Scientist: The target is an SCP2 domain-containing protein from Alcaligenaceae, possibly just one domain of it, and the binder is a nanobody, numbered sequentially along its chain.

Target: MIDIQESLAQLPERFNKKLYFVQHAKRLNTRFLLVSGDASYRIQILEGKVAAVQTGPFIMGEWDFCIRADEDTWQIFWSPAPPPGYHDVMALSKARRMSIQGNIYPFMSNLLYFKELLSTVRHPGATK

Starting nanobody: QVQLQESGGGVVGPGGSLRLACAFSGRIDRRFIMAWFRQTPGEERDFVAAINWSGSRISYGDFVEGRFTITRDNAKNTVNLQMNFLKPEDTADYYCAAVGNDPGWGIDFYWGQGTQVTVSS

Structure prediction before any mutation:
Amino acid sequence: MIDIQESLAQLPERFNKKLYFVQHAKRLNTRFLLVSGDASYRIQILEGKVAAVQTGPFIMGEWDFCIRADEDTWQIFWSPAPPPGYHDVMALSKARRMSIQGNIYPFMSNLLYFKELLSTVRHPGATK
Amino acid sequence: QVQLQESGGGVVGPGGSLRLACAFSGRIDRRFIMAWFRQTPGEERDFVAAINWSGSRISYGDFVEGRFTITRDNAKNTVNLQMNFLKPEDTADYYCAAVGNDPGWGIDFYWGQGTQVTVSS
Repeated sequence: MIDIQESLAQLPERFNKKLYFVQHAKRLNTRFLLVSGDASYRIQILEGKVAAVQTGPFIMGEWDFCIRADEDTWQIFWSPAPPPGYHDVMALSKARRMSIQGNIYPFMSNLLYFKELLSTVRHPGATK
Repeated sequence: QVQLQESGGGVVGPGGSLRLACAFSGRIDRRFIMAWFRQTPGEERDFVAAINWSGSRISYGDFVEGRFTITRDNAKNTVNLQMNFLKPEDTADYYCAAVGNDPGWGIDFYWGQGTQVTVSS
């Protein structure tokens, strides 16, 4: 199991080094929620970089879309070798284990970017 | 419940043009966004273009660089992708997608079978 809050807090350091993805998303400016059970995290992206990660709850928050699942689903998704159907956010959404809600244009238009962003959590320094 | 069928793929030389069509059926309403994605072997599907019901909101992947145009005809239940100035890197399977809004779980993606586009000299 990973510490989700701590792993997400490391995204600016770990993801912003992936220059291919940052440079190819220079027009991407969005905020989204990642929801894990009762916990929520707002991730702000400015010009393709993760600029902030904030822990909820959010009473009057602004965000474009949210990606929602229970914690067990996120833990399996972020495991080193997820089973078939758990390795891909679109497969989880089809199986109704994960939902994407709100203004999906930033997500849909940058699908590979967000897949790489989320996968960056999976390897937070090979911890045990 | 939602069915999608692509057509119009084929082989073309660099700089050429192709027009892809997607016929859709089932319960498609005003909440559905129609989109195109593409996939090369060994890679994940990548976004090409999307258009909302009215056509008022259109979006393209950065690699499109003004070369492709998405259009939608709600009376004929079709969405089209006009592809101009094709390059070898545009070679891929092209998939039509319908993106519906489920009130309980949010967004669902429905996929077609794909149509192959090959750009070769």

Where is the site?

Colleague: It spans the target's helical residues Met90, Ser93 and Lys94, a strand around Ile100, neighboring loops, and a helical stretch from Ile104 to Lys115. Nanobody CDR3 lies along the strand, while CDR1, CDR2 and the framework cover that stretch. All structures and binding effects here are computed, not measured, and could be mistaken.

Scientist: Judge the p.Asn52Gln/p.Phe109Tyr mutant: does predicted binding drop?

Colleague: Yes, sharply, leaving no reliable pose. In the parent, CDR2's Asn52 grazes target Tyr105, and CDR3's Phe109 rests against target Met90. A hydroxyl may suit that greasy contact poorly, but either change could be responsible.

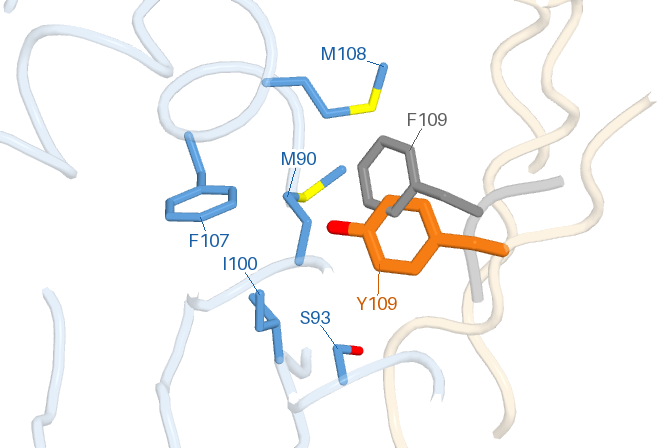
Nanobody p.Phe109Tyr near target Met90 and Phe107, with the old side chain gray, the new one orange and target residues blue. Dashes in these pictures mark polar contacts in a single prediction; the description keeps to bonds found in a majority of the models.

Scientist: Would p.Arg57Trp likely compromise the nanobody's hold?

Colleague: Yes, severely, by prediction. Arg57 in CDR2 hydrogen-bonds to target Asn103 and lies against Tyr105. A rigid indole probably cannot reproduce that flexible, polar reach, and the mutant has no convincing placement.

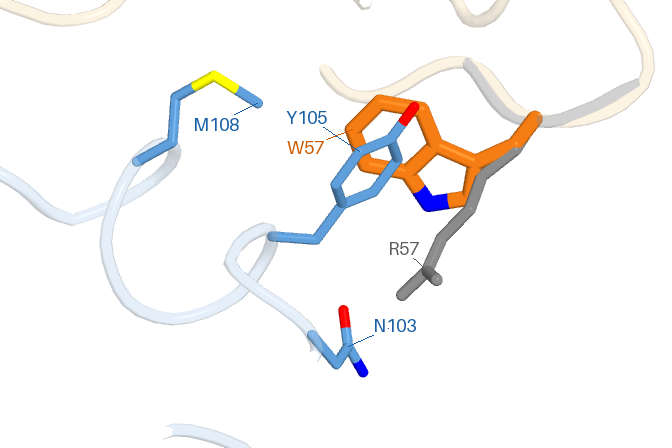
Nanobody p.Arg57Trp, overlaid on the parent's pose, with target Asn103, Tyr105 and Met108.

Scientist: How does p.Arg57Ser/p.Asp108Ile change binding?

Colleague: It erodes modelled binding badly, and the pose becomes uncertain. Serine is probably too short for Arg57's contacts, and isoleucine cannot form the salt bridge from CDR3's Asp108 to target Arg96. The two effects can't be separated.

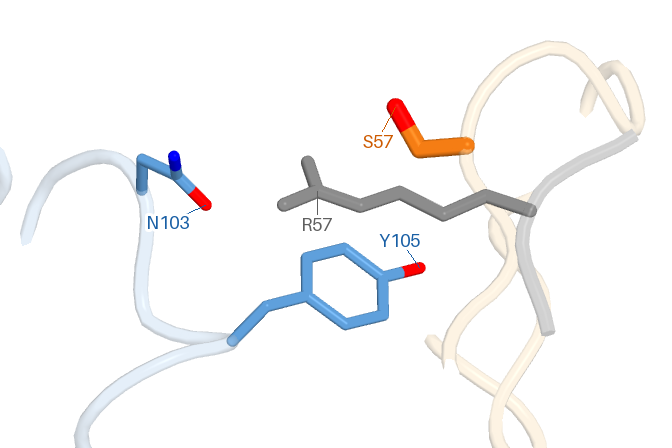
Nanobody p.Arg57Ser with target Asn103 and Tyr105.

Scientist: If p.Ser54Asp/p.Gly100Leu were built, would it beat the parent?

Colleague: Most likely, according to the prediction, so it becomes the parent. Neither position, in CDR2 and CDR3 respectively, touches the target steadily before or after. Nanobody Arg57 even loses its bond to target Asn103, and Ser59 its packing against target Tyr105. The contacts don't explain the gain.

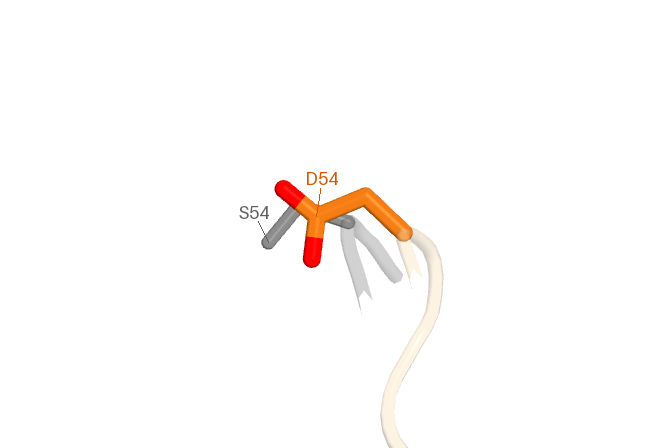
Nanobody p.Ser54Asp, with no target residue close enough to draw.

Scientist: Does p.Ser59Gly reduce affinity?

Colleague: Yes, predicted affinity falls steeply, with no dependable pose. Ser59 now only brushes target Tyr105 and Ser109, so lost contact explains little. Glycine may make this CDR2 strand too flexible.

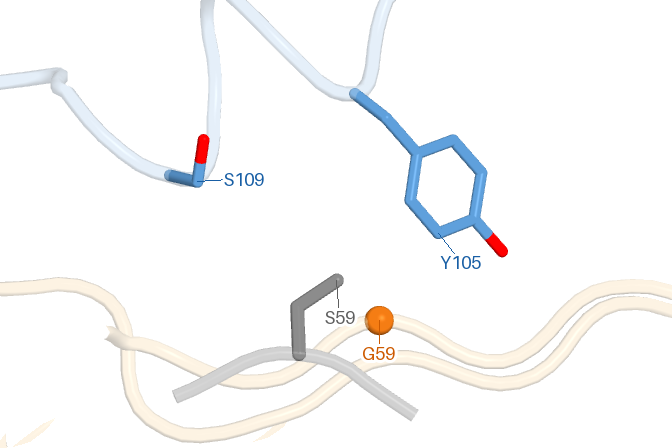
Nanobody p.Ser59Gly with target Tyr105 and Ser109.

Scientist: Take p.Ile107Leu: does binding drop?

Colleague: No, it holds steady in the model, and the parent stays. Both side chains at this CDR3 position nestle against target Ile100, Ile104 and Phe107, with backbone hydrogen bonds to Ser93 and Ile100. That hydrophobic patch apparently accepts either shape.

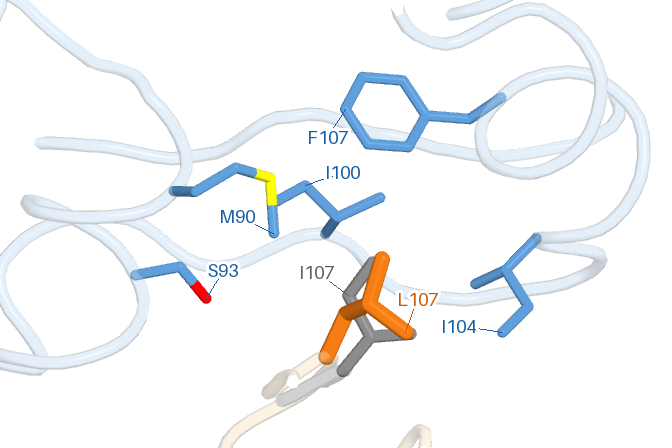
Nanobody p.Ile107Leu with target Ser93, Ile100, Ile104 and Phe107.

Scientist: Would p.Ile33Asp/p.Asn101Ile compromise the hold?

Colleague: Yes, it is expected to be far weaker, with no credible pose. CDR1's Ile33 sits against target Ile104, Tyr105 and Met108, where burying a charge would be costly. CDR3's Asn101 also leans on Ile104, so either change could contribute.

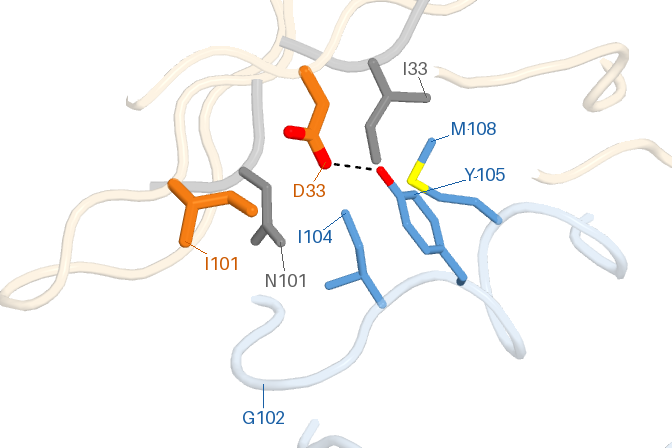
Nanobody p.Ile33Asp/p.Asn101Ile with target Gly102, Ile104, Tyr105 and Met108.

Scientist: What does p.Ile33Leu do to binding?

Colleague: It greatly erodes predicted binding, again without a trustworthy pose. Leucine is similarly hydrophobic but branches farther from the backbone. The fit against target Ile104, Tyr105 and Met108 therefore seems to depend on isoleucine's shape.

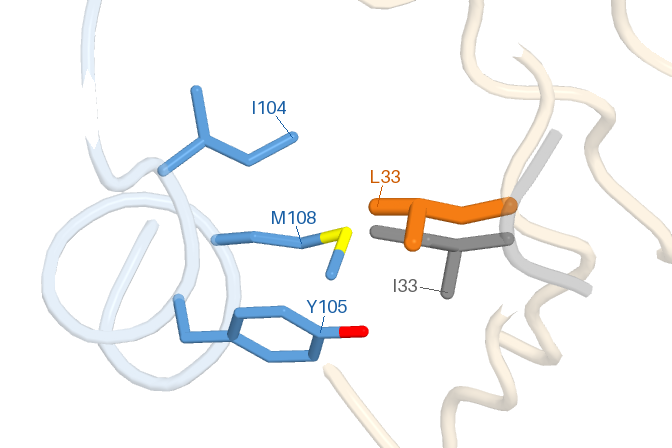
Nanobody p.Ile33Leu with target Ile104, Tyr105 and Met108.

Scientist: Would a p.Gly104Thr mutant outdo the parent?

Colleague: Most likely: computed binding improves, and the change carries forward. This CDR3 position keeps its backbone hydrogen bond to target Gln101. Elsewhere, nanobody Phe109 gains a backbone hydrogen bond to target Lys94, while Asp108 loses its salt bridge to target Arg96. Threonine may stiffen the loop in a favorable shape.

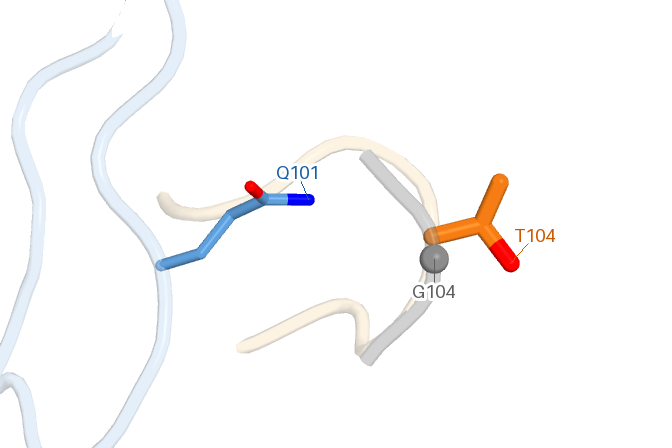
Nanobody p.Gly104Thr with target Gln101.

Scientist: Does p.Ser59Asp/p.Gly106Gln lower affinity?

Colleague: No, predicted affinity seems steady, so the parent stays. Asp59 hydrogen-bonds to target Ser109, and CDR3's Gln106 lies against target Arg96 and Ser99, where glycine only skimmed Ile100 and Gln101. Other gains include Asp108's restored bridge to target Arg96. However, nanobody Ile33, Thr104 and Trp105 lose contacts with target Ile104, Gln101 and Arg96, respectively. The trades may cancel.

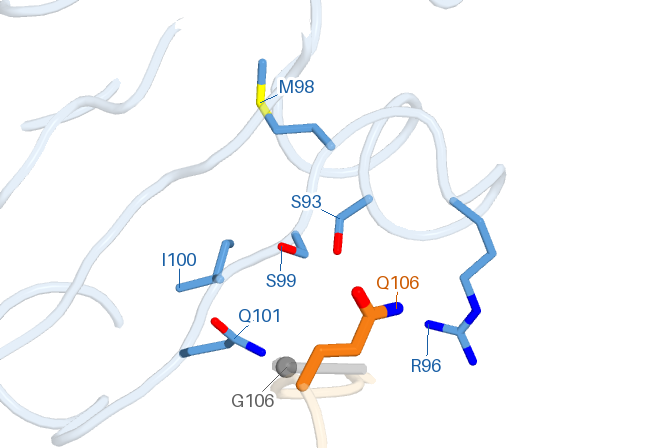
Nanobody p.Gly106Gln with target Arg96, Ser99, Ile100 and Gln101.

Scientist: Consider p.Trp105Phe/p.Ile107Glu: does binding drop?

Colleague: Yes, it plunges in the prediction, and no pose is secure. Phenylalanine shrinks the CDR3 ring that rests on target Arg96, while glutamate brings a charge toward target Ile100, Ile104 and Phe107. I suspect the charge, though this pair alone can't establish that.

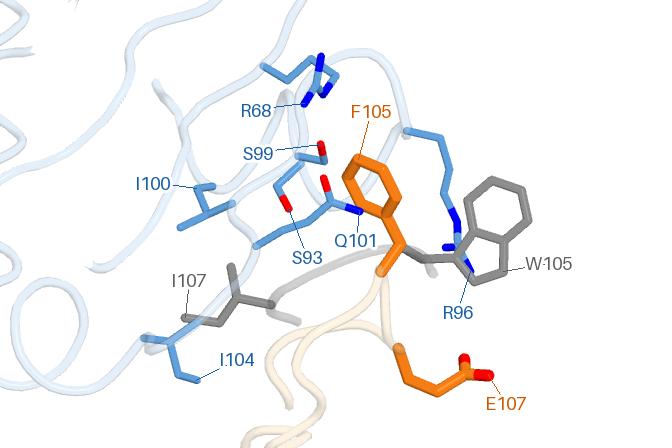
Nanobody p.Trp105Phe/p.Ile107Glu, overlaid on the parent's pose, with target Arg96, Ile100 and Ile104.

Scientist: Would p.Arg30Ser loosen the hold?

Colleague: Unlikely; the modelled hold is about the same, and the parent is kept. Neither residue at this CDR1 position makes a lasting target contact, which may be why the charge is dispensable.

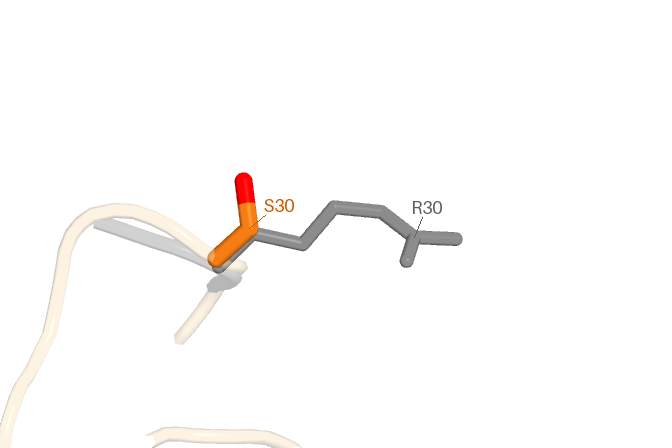
Nanobody p.Arg30Ser, with no target residue near enough to show.

Scientist: How does p.Trp105Phe/p.Ile107Met affect binding?

Colleague: It boosts predicted binding and becomes the parent. Phe105 still rests on target Arg96. Met107 keeps isoleucine's backbone bonds and hydrophobic partners and also reaches target Met90, plausibly because it is longer and more flexible. Neither change earns the credit alone. Still, this differs from the glutamate mutant only at position 107, which implicates glutamate in that loss.

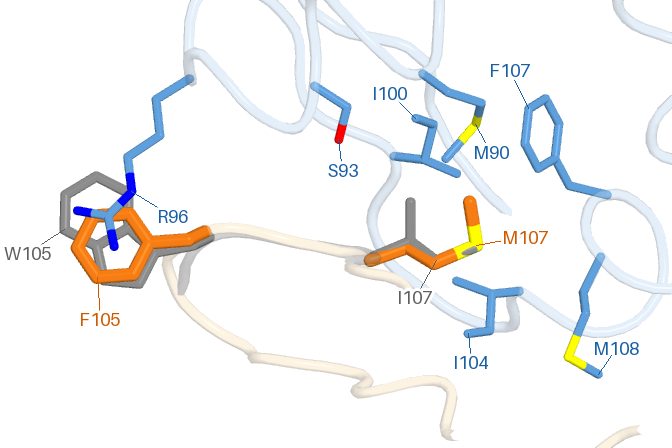
Nanobody p.Trp105Phe/p.Ile107Met with target Met90, Arg96, Ile100, Ile104 and Phe107.

Scientist: Assuming p.Asn101Arg/p.Gly106Leu were built, would it beat the parent?

Colleague: Probably not; it is predicted to fall far short, with its placement unresolved. Nanobody Asn101 hydrogen-bonds to the backbone of target Gly102 and touches Ile104, and arginine may be too long there. Leucine could also crowd the target strand that Gly106 skims, although glutamine was tolerated in an earlier pair.

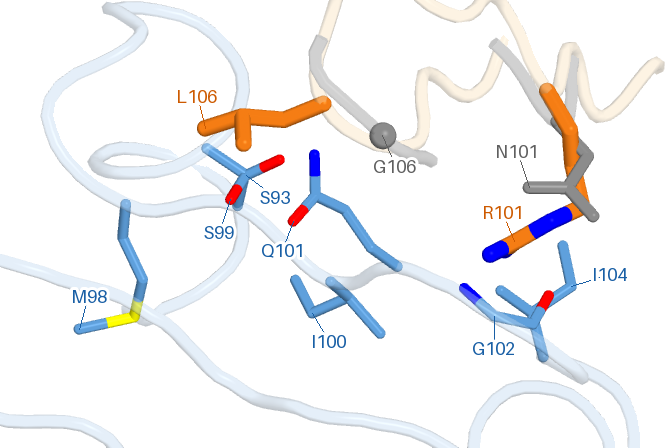
Nanobody p.Asn101Arg/p.Gly106Leu, overlaid on the parent's pose, with target Ile100, Gln101, Gly102 and Ile104.

Scientist: Does p.Asn101Ala/p.Tyr110Glu reduce affinity?

Colleague: Yes, computed affinity decreases greatly, and no reliable pose emerges. Alanine lacks the amide for bonding to target Gly102, while CDR3's Tyr110 only grazes target Lys94. Every mutant replacing Asn101 fares badly, which suggests it matters, but each carries a second change.

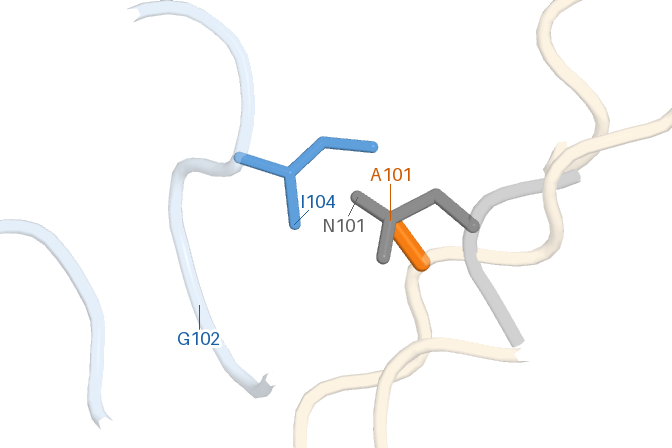
Nanobody p.Asn101Ala with target Gly102 and Ile104.

Scientist: Which design is best overall?

Colleague: The one carrying p.Ser54Asp/p.Gly100Leu/p.Gly104Thr/p.Trp105Phe/p.Ile107Met. It is predicted to bind far better than the start, with a confidently modelled interface.

Final nanobody: QVQLQESGGGVVGPGGSLRLACAFSGRIDRRFIMAWFRQTPGEERDFVAAINWDGSRISYGDFVEGRFTITRDNAKNTVNLQMNFLKPEDTADYYCAAVLNDPTFGMDFYWGQGTQVTVSS

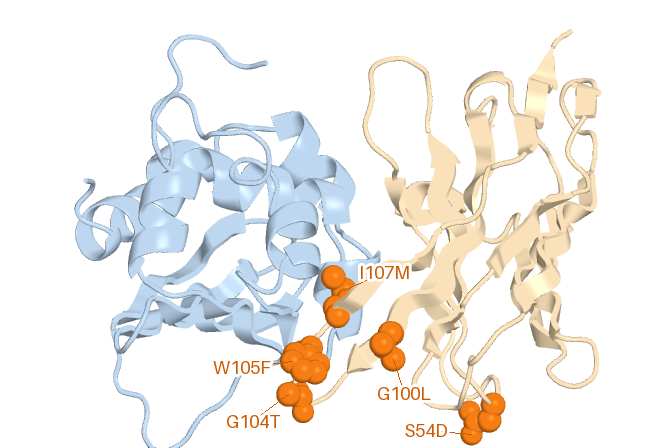
The final complex, with the target pale blue, the nanobody pale orange and side chains that differ from the start as orange spheres.

Scientist: So what does this target want from a binder?

Colleague: The predictions favor hydrophobic side chains fitted to two adjoining patches. Nanobody position 107 needs a nonpolar residue against target Ile100, Ile104 and Phe107, with its backbone bonded to Ser93 and Ile100. In the best design it is methionine, which joins nanobody Phe109 in covering target Met90. Nanobody position 33 favors isoleucine specifically, against target Ile104, Tyr105 and Met108.

Around those patches, they favor an aromatic ring at nanobody position 105 against target Arg96, threonine over glycine at 104, and keeping Asn101 and Arg57. In the final model, those last two hydrogen-bond to target Gly102 and Asn103, respectively. Nanobody Asp108 forms a salt bridge with target Lys94, and framework Glu44 with target Lys115, though the framework contacts are untested.

They argue against charge in the hydrophobic patches, leucine at nanobody position 33, tryptophan at 57 and glycine at 59. Even a conservative swap can be costly where the fit seems close.